Designing a minibinder against a bacterial AMMECR1 domain-containing protein

The target is an AMMECR1 domain-containing protein from bacteria.

Target sequence: MEEEKRKKVLLELARKAIEKTLANNRLTITPLSEIIDIEKEKELAEILEEKKGVFVTLKKSGQVRGCIGTISKDEIWIQVQKYAVFSAFNDPRFPPVEKEELKDIKIEISVLDDPKDIKNIEEIELGKDGIIMEIGGKGGVLLPEVAVEYGVKTPQEFLEMLCRKIGIPNDSWKKAKIKKFRTEKITE

Starting binder sequence: QIAEVRAWLRRNGYLNEDRYARISEVFGYDGEEFYVAFLYDADDDDDRDPDKSLLFDANGNVYLRL

Backbone model:
């Protein structure tokens, strides 16, 4: 029950952040106390205040319309709002979301579990694990579903894909710091 | 990195006694690394409602947003 309420609140906050930011032409955050009675719903407030990385993915007609996220941990009720706005307006691969588009957009939230260092790349389970790579001041993150979307067949292919996406040689993963993580995916 | 973004903001007149920035590293769906700078006036109650944002890619290209 509290987990289902948590999911509904997070999705509501994400959508409101996009709507308010459109109306105000600036990032506008809804305080948690405006959505729930914190004193009466202390358990719900605690699970909304857990500190985790998040990604917000906006889908339109089954396609990514924007997706921005962070691995840095902060309270997820704030995080989903910031990254909903970033995904709607600050993803340079797409034009900013327009008011008339909102009814056609579905929001997906990925809440990241704590990343784990890996000992070898075969620990990566395609479709289940996301990856984090860091080398030489460059970094990148791929969500678990990206492997499925792009038909990735091996952990090495997934790592090479990330290398290509961030503009470094395909074999750079051999010298990189690599972590894996799981996500809880919350969809509208 | 963050220091370079802050230096750019200062050189271009976005920072002064009455304006400050919070800068965050963020990632795109395709794995891309960016920096987002949120700009605030001297009301320092919290960072919920910035006036403006700028996006910087890993190569230092700047995009005005919001």
């Amino acid at each position: 029950m509290e987990e289902e309420k948590r999911k509904k609140v997070l999705l509501e906050l994400a959508r409101k952040a996009i709507e308010k930011t459109l109306a105000n032409n600036r990032l506008t955050i809804t305080p948690l106390s405006e959505i729930i009675d914190i004193e009466k719903e202390k358990e719900l407030a605690e699970i909304l205040e857990e500190k985790k990385g998040v990604f917000v993915t906006l889908k339109k007609s089954g396609q990514v319309r924007g997706c921005i996220g962070t691995i840095s941990k902060d309270e997820i009720w704030i995080q989903v709002q910031k990254y909903a706005v970033f995904s709607a307006f600050n993803d340079p691969r797409f034009p900013p979301v327009e008011k008339e588009e909102l009814k056609d957009i579905k929001i997906e939230i990925s809440v990241l579990d704590d990343p784990k260092d890996i000992k070898n790349i075969e620990e990566i389970e395609l479709g289940k694990d996301g990856i984090i790579m860091e080398i030489g001041g460059k970094g990148g993150v791929l969500l678990p579903e990206v492997a499925v979307e792009y038909g990735v067949k091996t952990p090495q292919e997934f790592l090479e894909m990330l290398c290509r996406k961030i503009g470094i040689p395909n074999d750079s993963w051999k010298k990189a710091k690599i972590k894996k993580f799981r996500t809880e995916k919350i969809t509208e | 990195q963050i220091a370079e973004v802050r230096a750019w903001l200062r050189r271009n007149g976005y920072l002064n006694e009455d304006r400050y920035a919070r800068i965050s590293e963020v990632f795109g769906y395709d794995g891309e690394e960016f920096y987002v700078a949120f700009l605030y006036d001297a009301d320092d109650d919290d960072d919920r409602d910035p006036d403006k944002s700028l996006l910087f890619d890993a190569n230092g290209n700047v995009y005005l947003r919001l």

All structures and outcomes here are computed predictions rather than measurements, and real binding may differ.

What do the binder replacements F27S, D47P and P50R do? They bring a large predicted loss, leaving no reliable placement on the target. In the starting binder, F27 on the first strand rests against target F55, I71, G140 and V141, a hydrophobic patch that serine probably cannot cover. The loop replacements may also matter, since P50 contacts target R26 and L27, though D47 only grazes target K82.

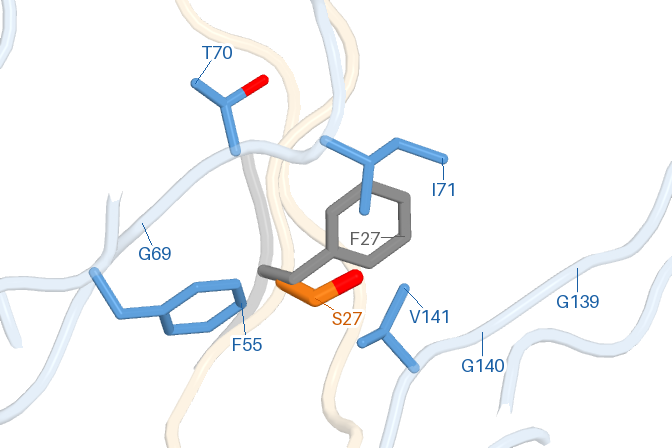
F27S near target F55, I71 and V141, with the old side chain gray, the new one orange and target residues blue. Only one of the repeated predictions is pictured each time, with dashes for its possible hydrogen bonds; a bond that most other predictions lack is treated as absent in the text.

How does a variant with V26F, D30F and V36Y fare? It is predicted to bind far worse, and its position is uncertain. Both strand valines lie against target F86, where larger rings may not fit. The loop residue D30 forms a salt bridge with target R93 and a hydrogen bond with target Y150, and phenylalanine can supply neither.

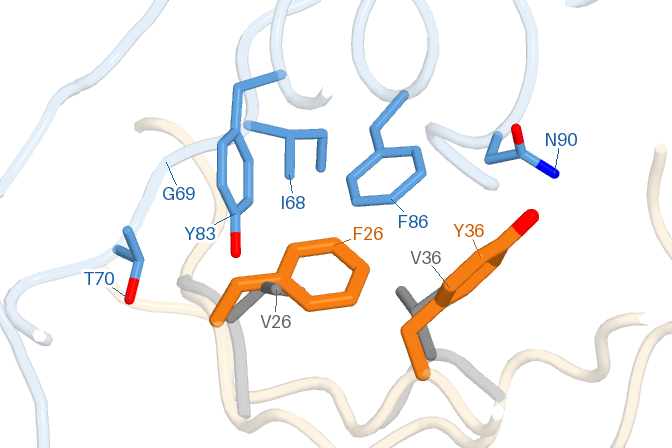
V26F and V36Y beside target I68, Y83 and F86.

What follows from E25D, F27N and F34I? A large predicted loss follows, with no dependable complex. Polar asparagine seems a poor match for the hydrophobic patch under F27. However, F34 on the second strand also gives up the ring that meets target I68 and P92, so the cause is not isolated. E25 only brushes target T70.

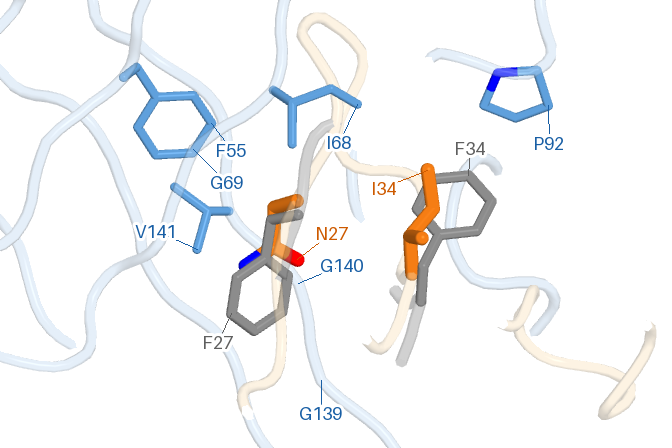
F27N and F34I with target F55, I68, P92 and V141.

How do E25P and F34Y affect binding? They are predicted to improve it, and this variant becomes the running best. P25 still just brushes target T70, and Y34 keeps the contacts with target I68 and P92. Binder R65 shifts its hydrogen bonding from the backbone of target F89 to that of D91. Proline may steady the first strand, but the contacts do not clearly explain the gain.

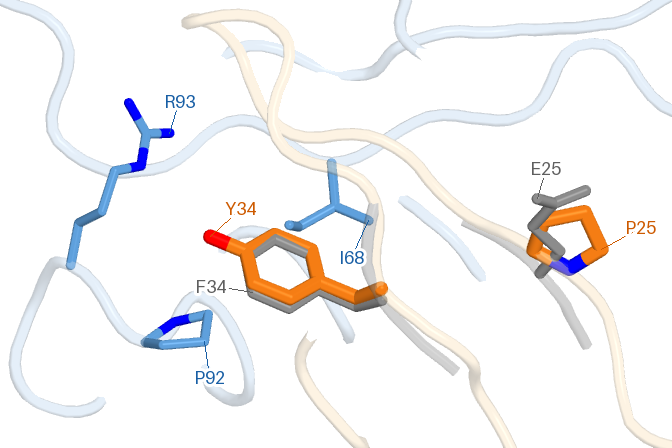
F34Y and E25P, shown with target I68, P92 and R93.

What happens with F27E, S53W and R65M? The variant is predicted to bind far worse than the running best and has no convincing placement. Glutamate would bring a charge into the hydrophobic patch. Tryptophan may crowd target F86, where S53 sits, and methionine cannot make the hydrogen bonds from R65 to the backbone of target D91 and F94.

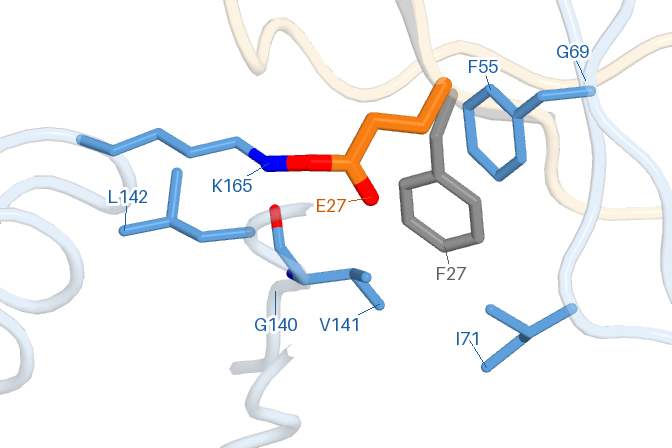
F27E among target F55, I71, G140 and V141.

Does R22E alter binding? Predicted binding is essentially unchanged, and the replacement is not kept. Neither side chain at this first-strand position holds a steady contact with the target. The salt bridge from binder D51 to target R26 disappears, which suggests it contributes little.

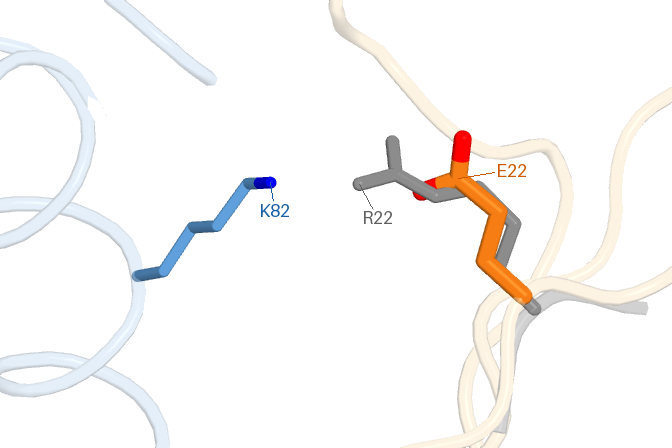
R22E, shown with target K82.

What is the effect of F27G, D30F and E33F? They are predicted to impair binding severely, leaving no trustworthy complex. Glycine removes the F27 ring altogether, while the new phenylalanines cannot reproduce the polar contacts of D30 or the hydrogen bond from E33 to the backbone of target G139. Any of these could contribute.

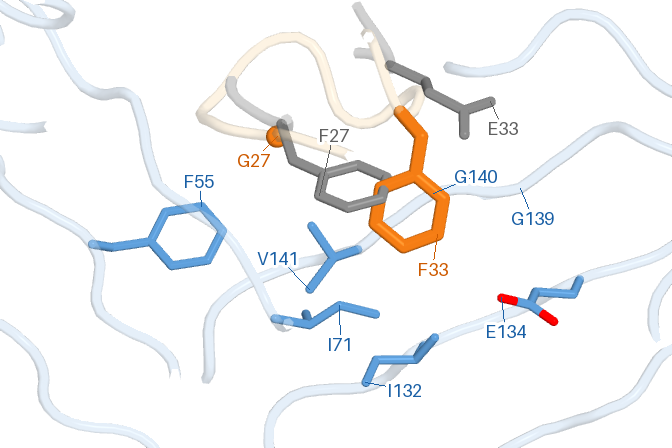
F27G and E33F near target F55, I71, G139 and V141.

How do E32A, D51E and L66E compare with the running best? They give a predicted loss. The binder's terminal L66 lies against target T21 and F89, whereas E66 meets target N25 instead, so lost hydrophobic contact is a plausible cause. E51 also lacks the salt bridge to target R26, and binder D30 loses its polar links to target R93 and Y150. Position 32 makes only faint contact either way.

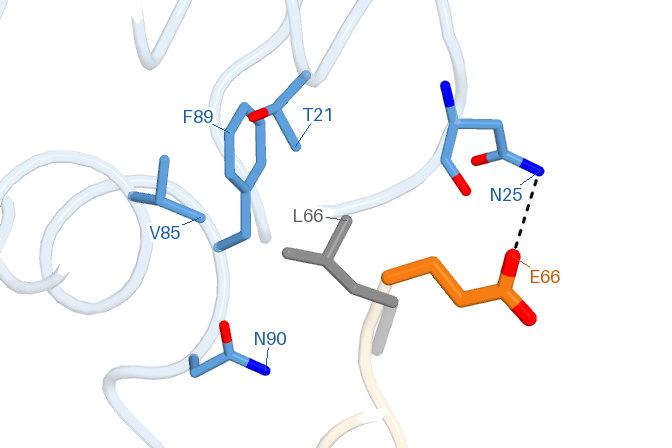
L66E beside target T21, N25 and F89.

What do S24E, V26A and L64R bring? The result is a large predicted gain and a new running best. On the first strand, S24 has no steady partner, but E24 hydrogen bonds to target Y83. A26 only skims target I68 and Y83, against which valine was pressed. Meanwhile binder V36 and F38 gain contact with target Y83, and the backbone of P25 bonds to target T70, so the smaller residue may let the sheet settle closer. In the loop, R64 just reaches target N90. No single replacement can take the credit.

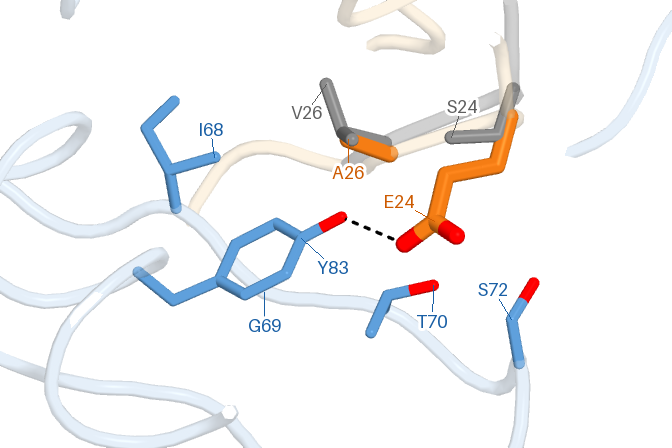
V26A and S24E with target I68, T70, S72 and Y83.

What comes of G31T, L54E and R65S? This variant is predicted to bind far worse. G31, at the start of the second strand, lies close to target V141, L142 and L162, while T31 presses on target R93. There may be too little room here for a branched side chain. Positions 54 and 65 keep their faint contacts with target F86 and N90, respectively, although a charge at 54 could disturb the binder's own fold.

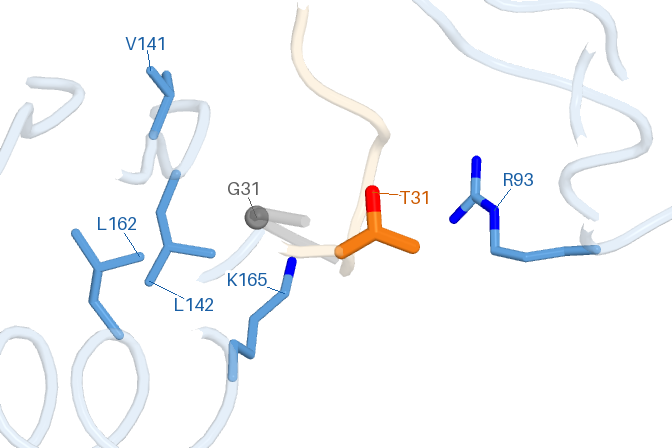
G31T among target R93, V141, L142 and L162.

How does the binder respond to D30Y and F38L? The pair is predicted to impair binding. In the running best, D30 forms salt bridges with target R93 and K165. Y30 gives these up, though it hydrogen bonds to target E149 and lies against Y150 and K165. L38 keeps target K82 and F86 but loses Y83. Either the missing charge or the missing ring could be responsible.

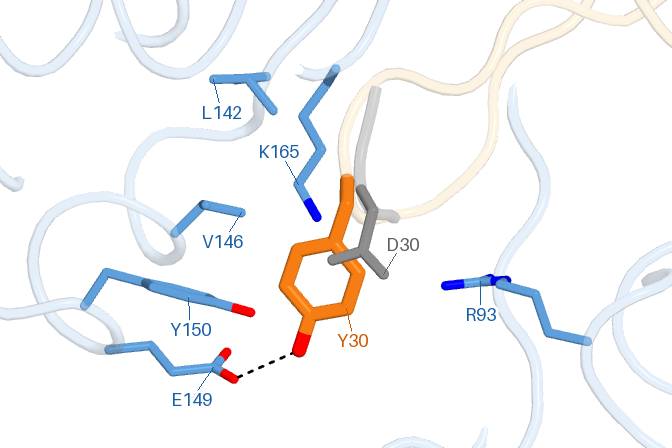
D30Y near target R93, E149, Y150 and K165.

What about Y29E, V36T and D47Y? Together they produce a predicted loss. The loop residue Y29 covers target V64, C67, V146 and E149, and hydrogen bonds to E149. E29 retains the backbone bond to target C67 and gains a salt bridge with R93, but it covers less surface and puts a negative charge near target E149, which probably costs more. T36 adds a hydrogen bond to target Y83, and position 47 stays peripheral.

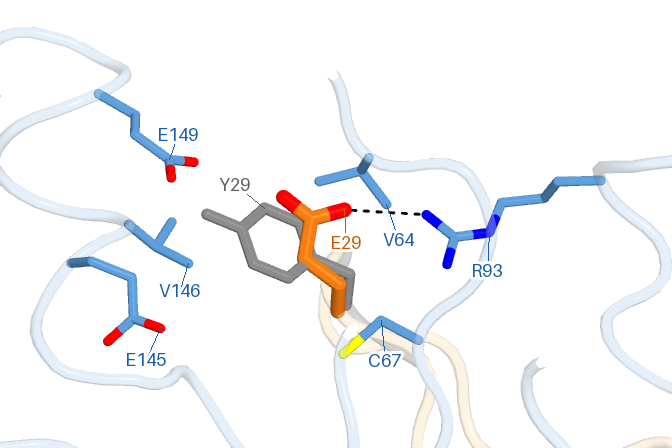
Y29E with target V64, C67, R93 and E149.

Where do Y29M and R65E lead? The variant is predicted to bind worse. M29 preserves the contacts with target V64, C67 and V146 but none with E149, suggesting that the tyrosine's ring and hydroxyl both help. Position 65 only grazes target N90 before and after, though its charge reversal may contribute.

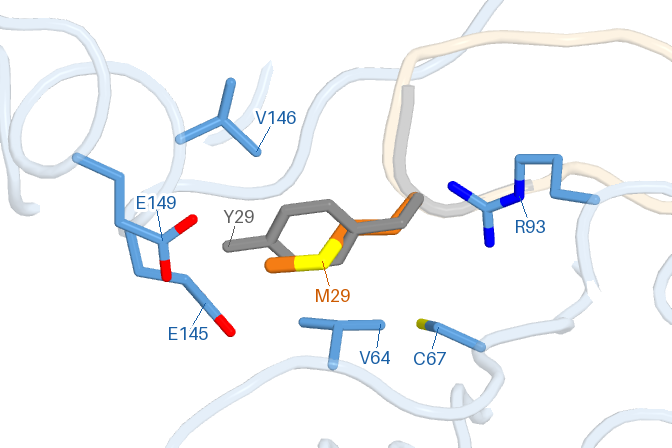
Y29M beside target V64, C67, V146 and E149.

What results from A26F and R64L? There is a large predicted loss, and the binder cannot be placed with confidence. Leucine at 64 is tolerated in earlier designs, so suspicion falls on F26. Alanine sits close to target I68, G69 and Y83, where a ring could force the first strand away.

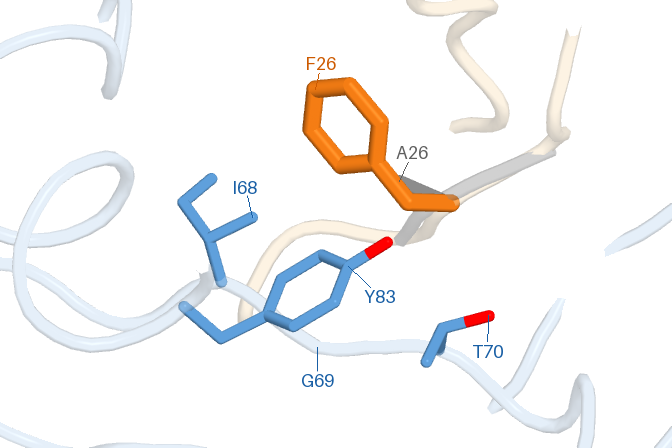
A26F near target I68, G69 and Y83.

How does a variant carrying R48I and D51E perform? It shows a predicted loss. The loop residue R48 forms salt bridges with target D74 and E75 while leaning on W77 and I78. I48 finds hydrophobic contacts with target I29, P31 and W77, which may not make up for the lost charge pairing. E51 also loses the light contact that D51 has with target R26 and L27.

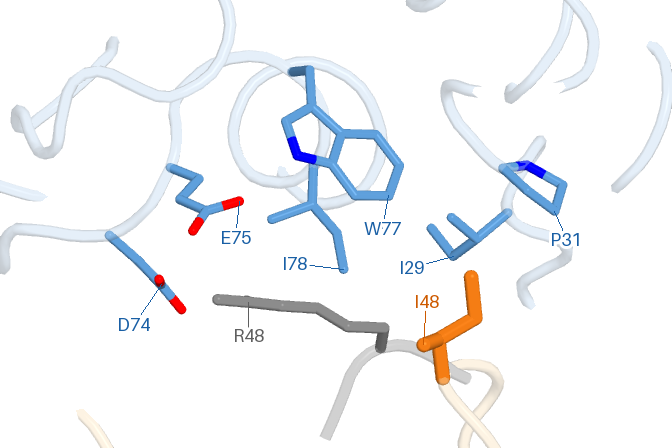
R48I with target I29, D74, E75 and W77.

Does E32R make a difference? Predicted binding stays about level, so the running best stands. E32 on the second strand hardly reaches target R93, whereas R32 hydrogen bonds to the backbone of target K165. Binder G31 gains a backbone bond to target V141, but D30 loses both salt bridges. These changes may offset one another.

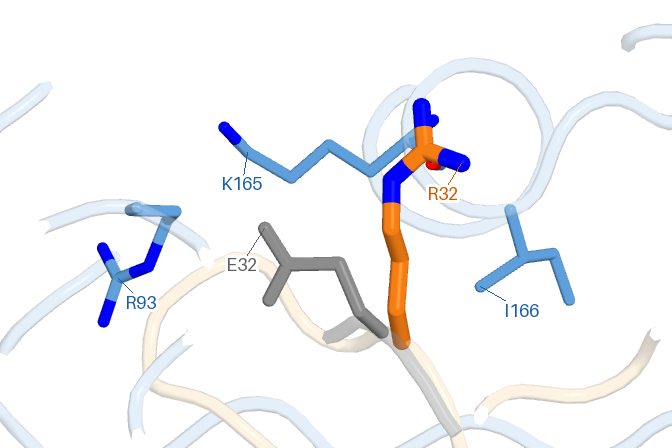
E32R near target R93, K165 and I166.

What does V36A do? It is predicted to improve binding and is carried forward. Valine on the second strand touches target Y83 and F86, while alanine keeps only F86, and binder P50 gains contact with target K82. Less bulk may ease the fit against this target helix, but the contacts alone do not explain the gain.

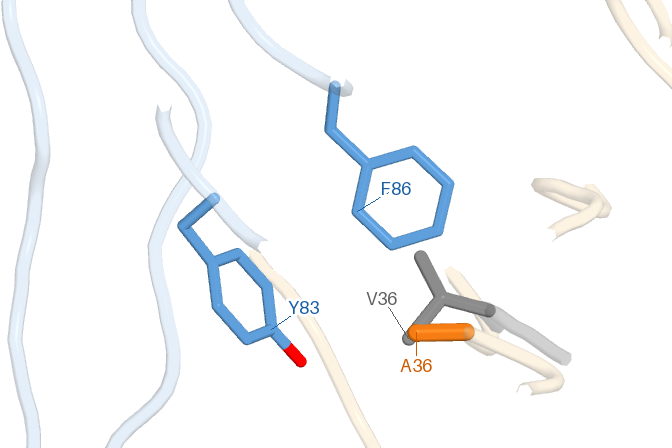
V36A beside target Y83 and F86.

The best design overall carries S24E, E25P, V26A, F34Y, V36A and L64R, and is predicted to bind far better than the start, with a confidently modelled interface.

Final binder sequence: QIAEVRAWLRRNGYLNEDRYARIEPAFGYDGEEYYAAFLYDADDDDDRDPDKSLLFDANGNVYRRL

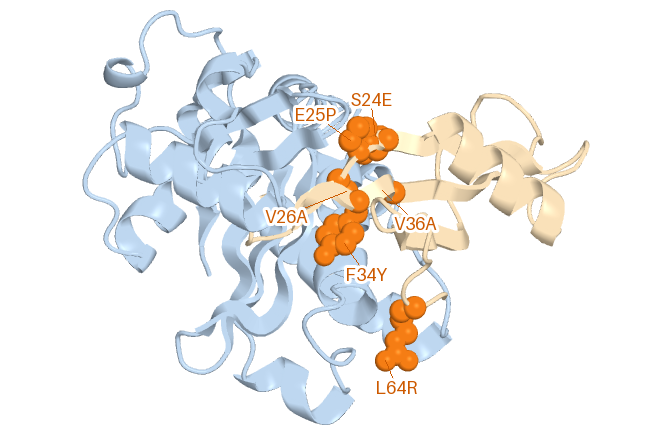
The whole final complex, with the target pale blue, the binder pale orange and side chains that differ from the start as orange spheres.

The predictions favor a binder whose first strand and following loop make backbone hydrogen bonds with target C67, G69 and T70. Along this stretch, F27 covers the hydrophobic patch around target F55 and I71, and Y29 reaches target V146 and E149. Acidic D30 suits target R93 and K165, although its salt bridges can apparently be traded for other contacts. Aromatic Y34 fits against target I68 and P92, and F38 against the target helix bearing Y83 and F86. Near that helix, the predictions favor alanine at 36 and, as part of a joint change, alanine at 26 with a hydrogen bond acceptor at 24. At the edges, they lean toward arginine at 48 and leucine at 66.

The changes to avoid, all inferred from variants with several replacements, are small or polar residues at binder position 27, rings at 26 or 30, added bulk at 31, and negative charge at 29 or 66.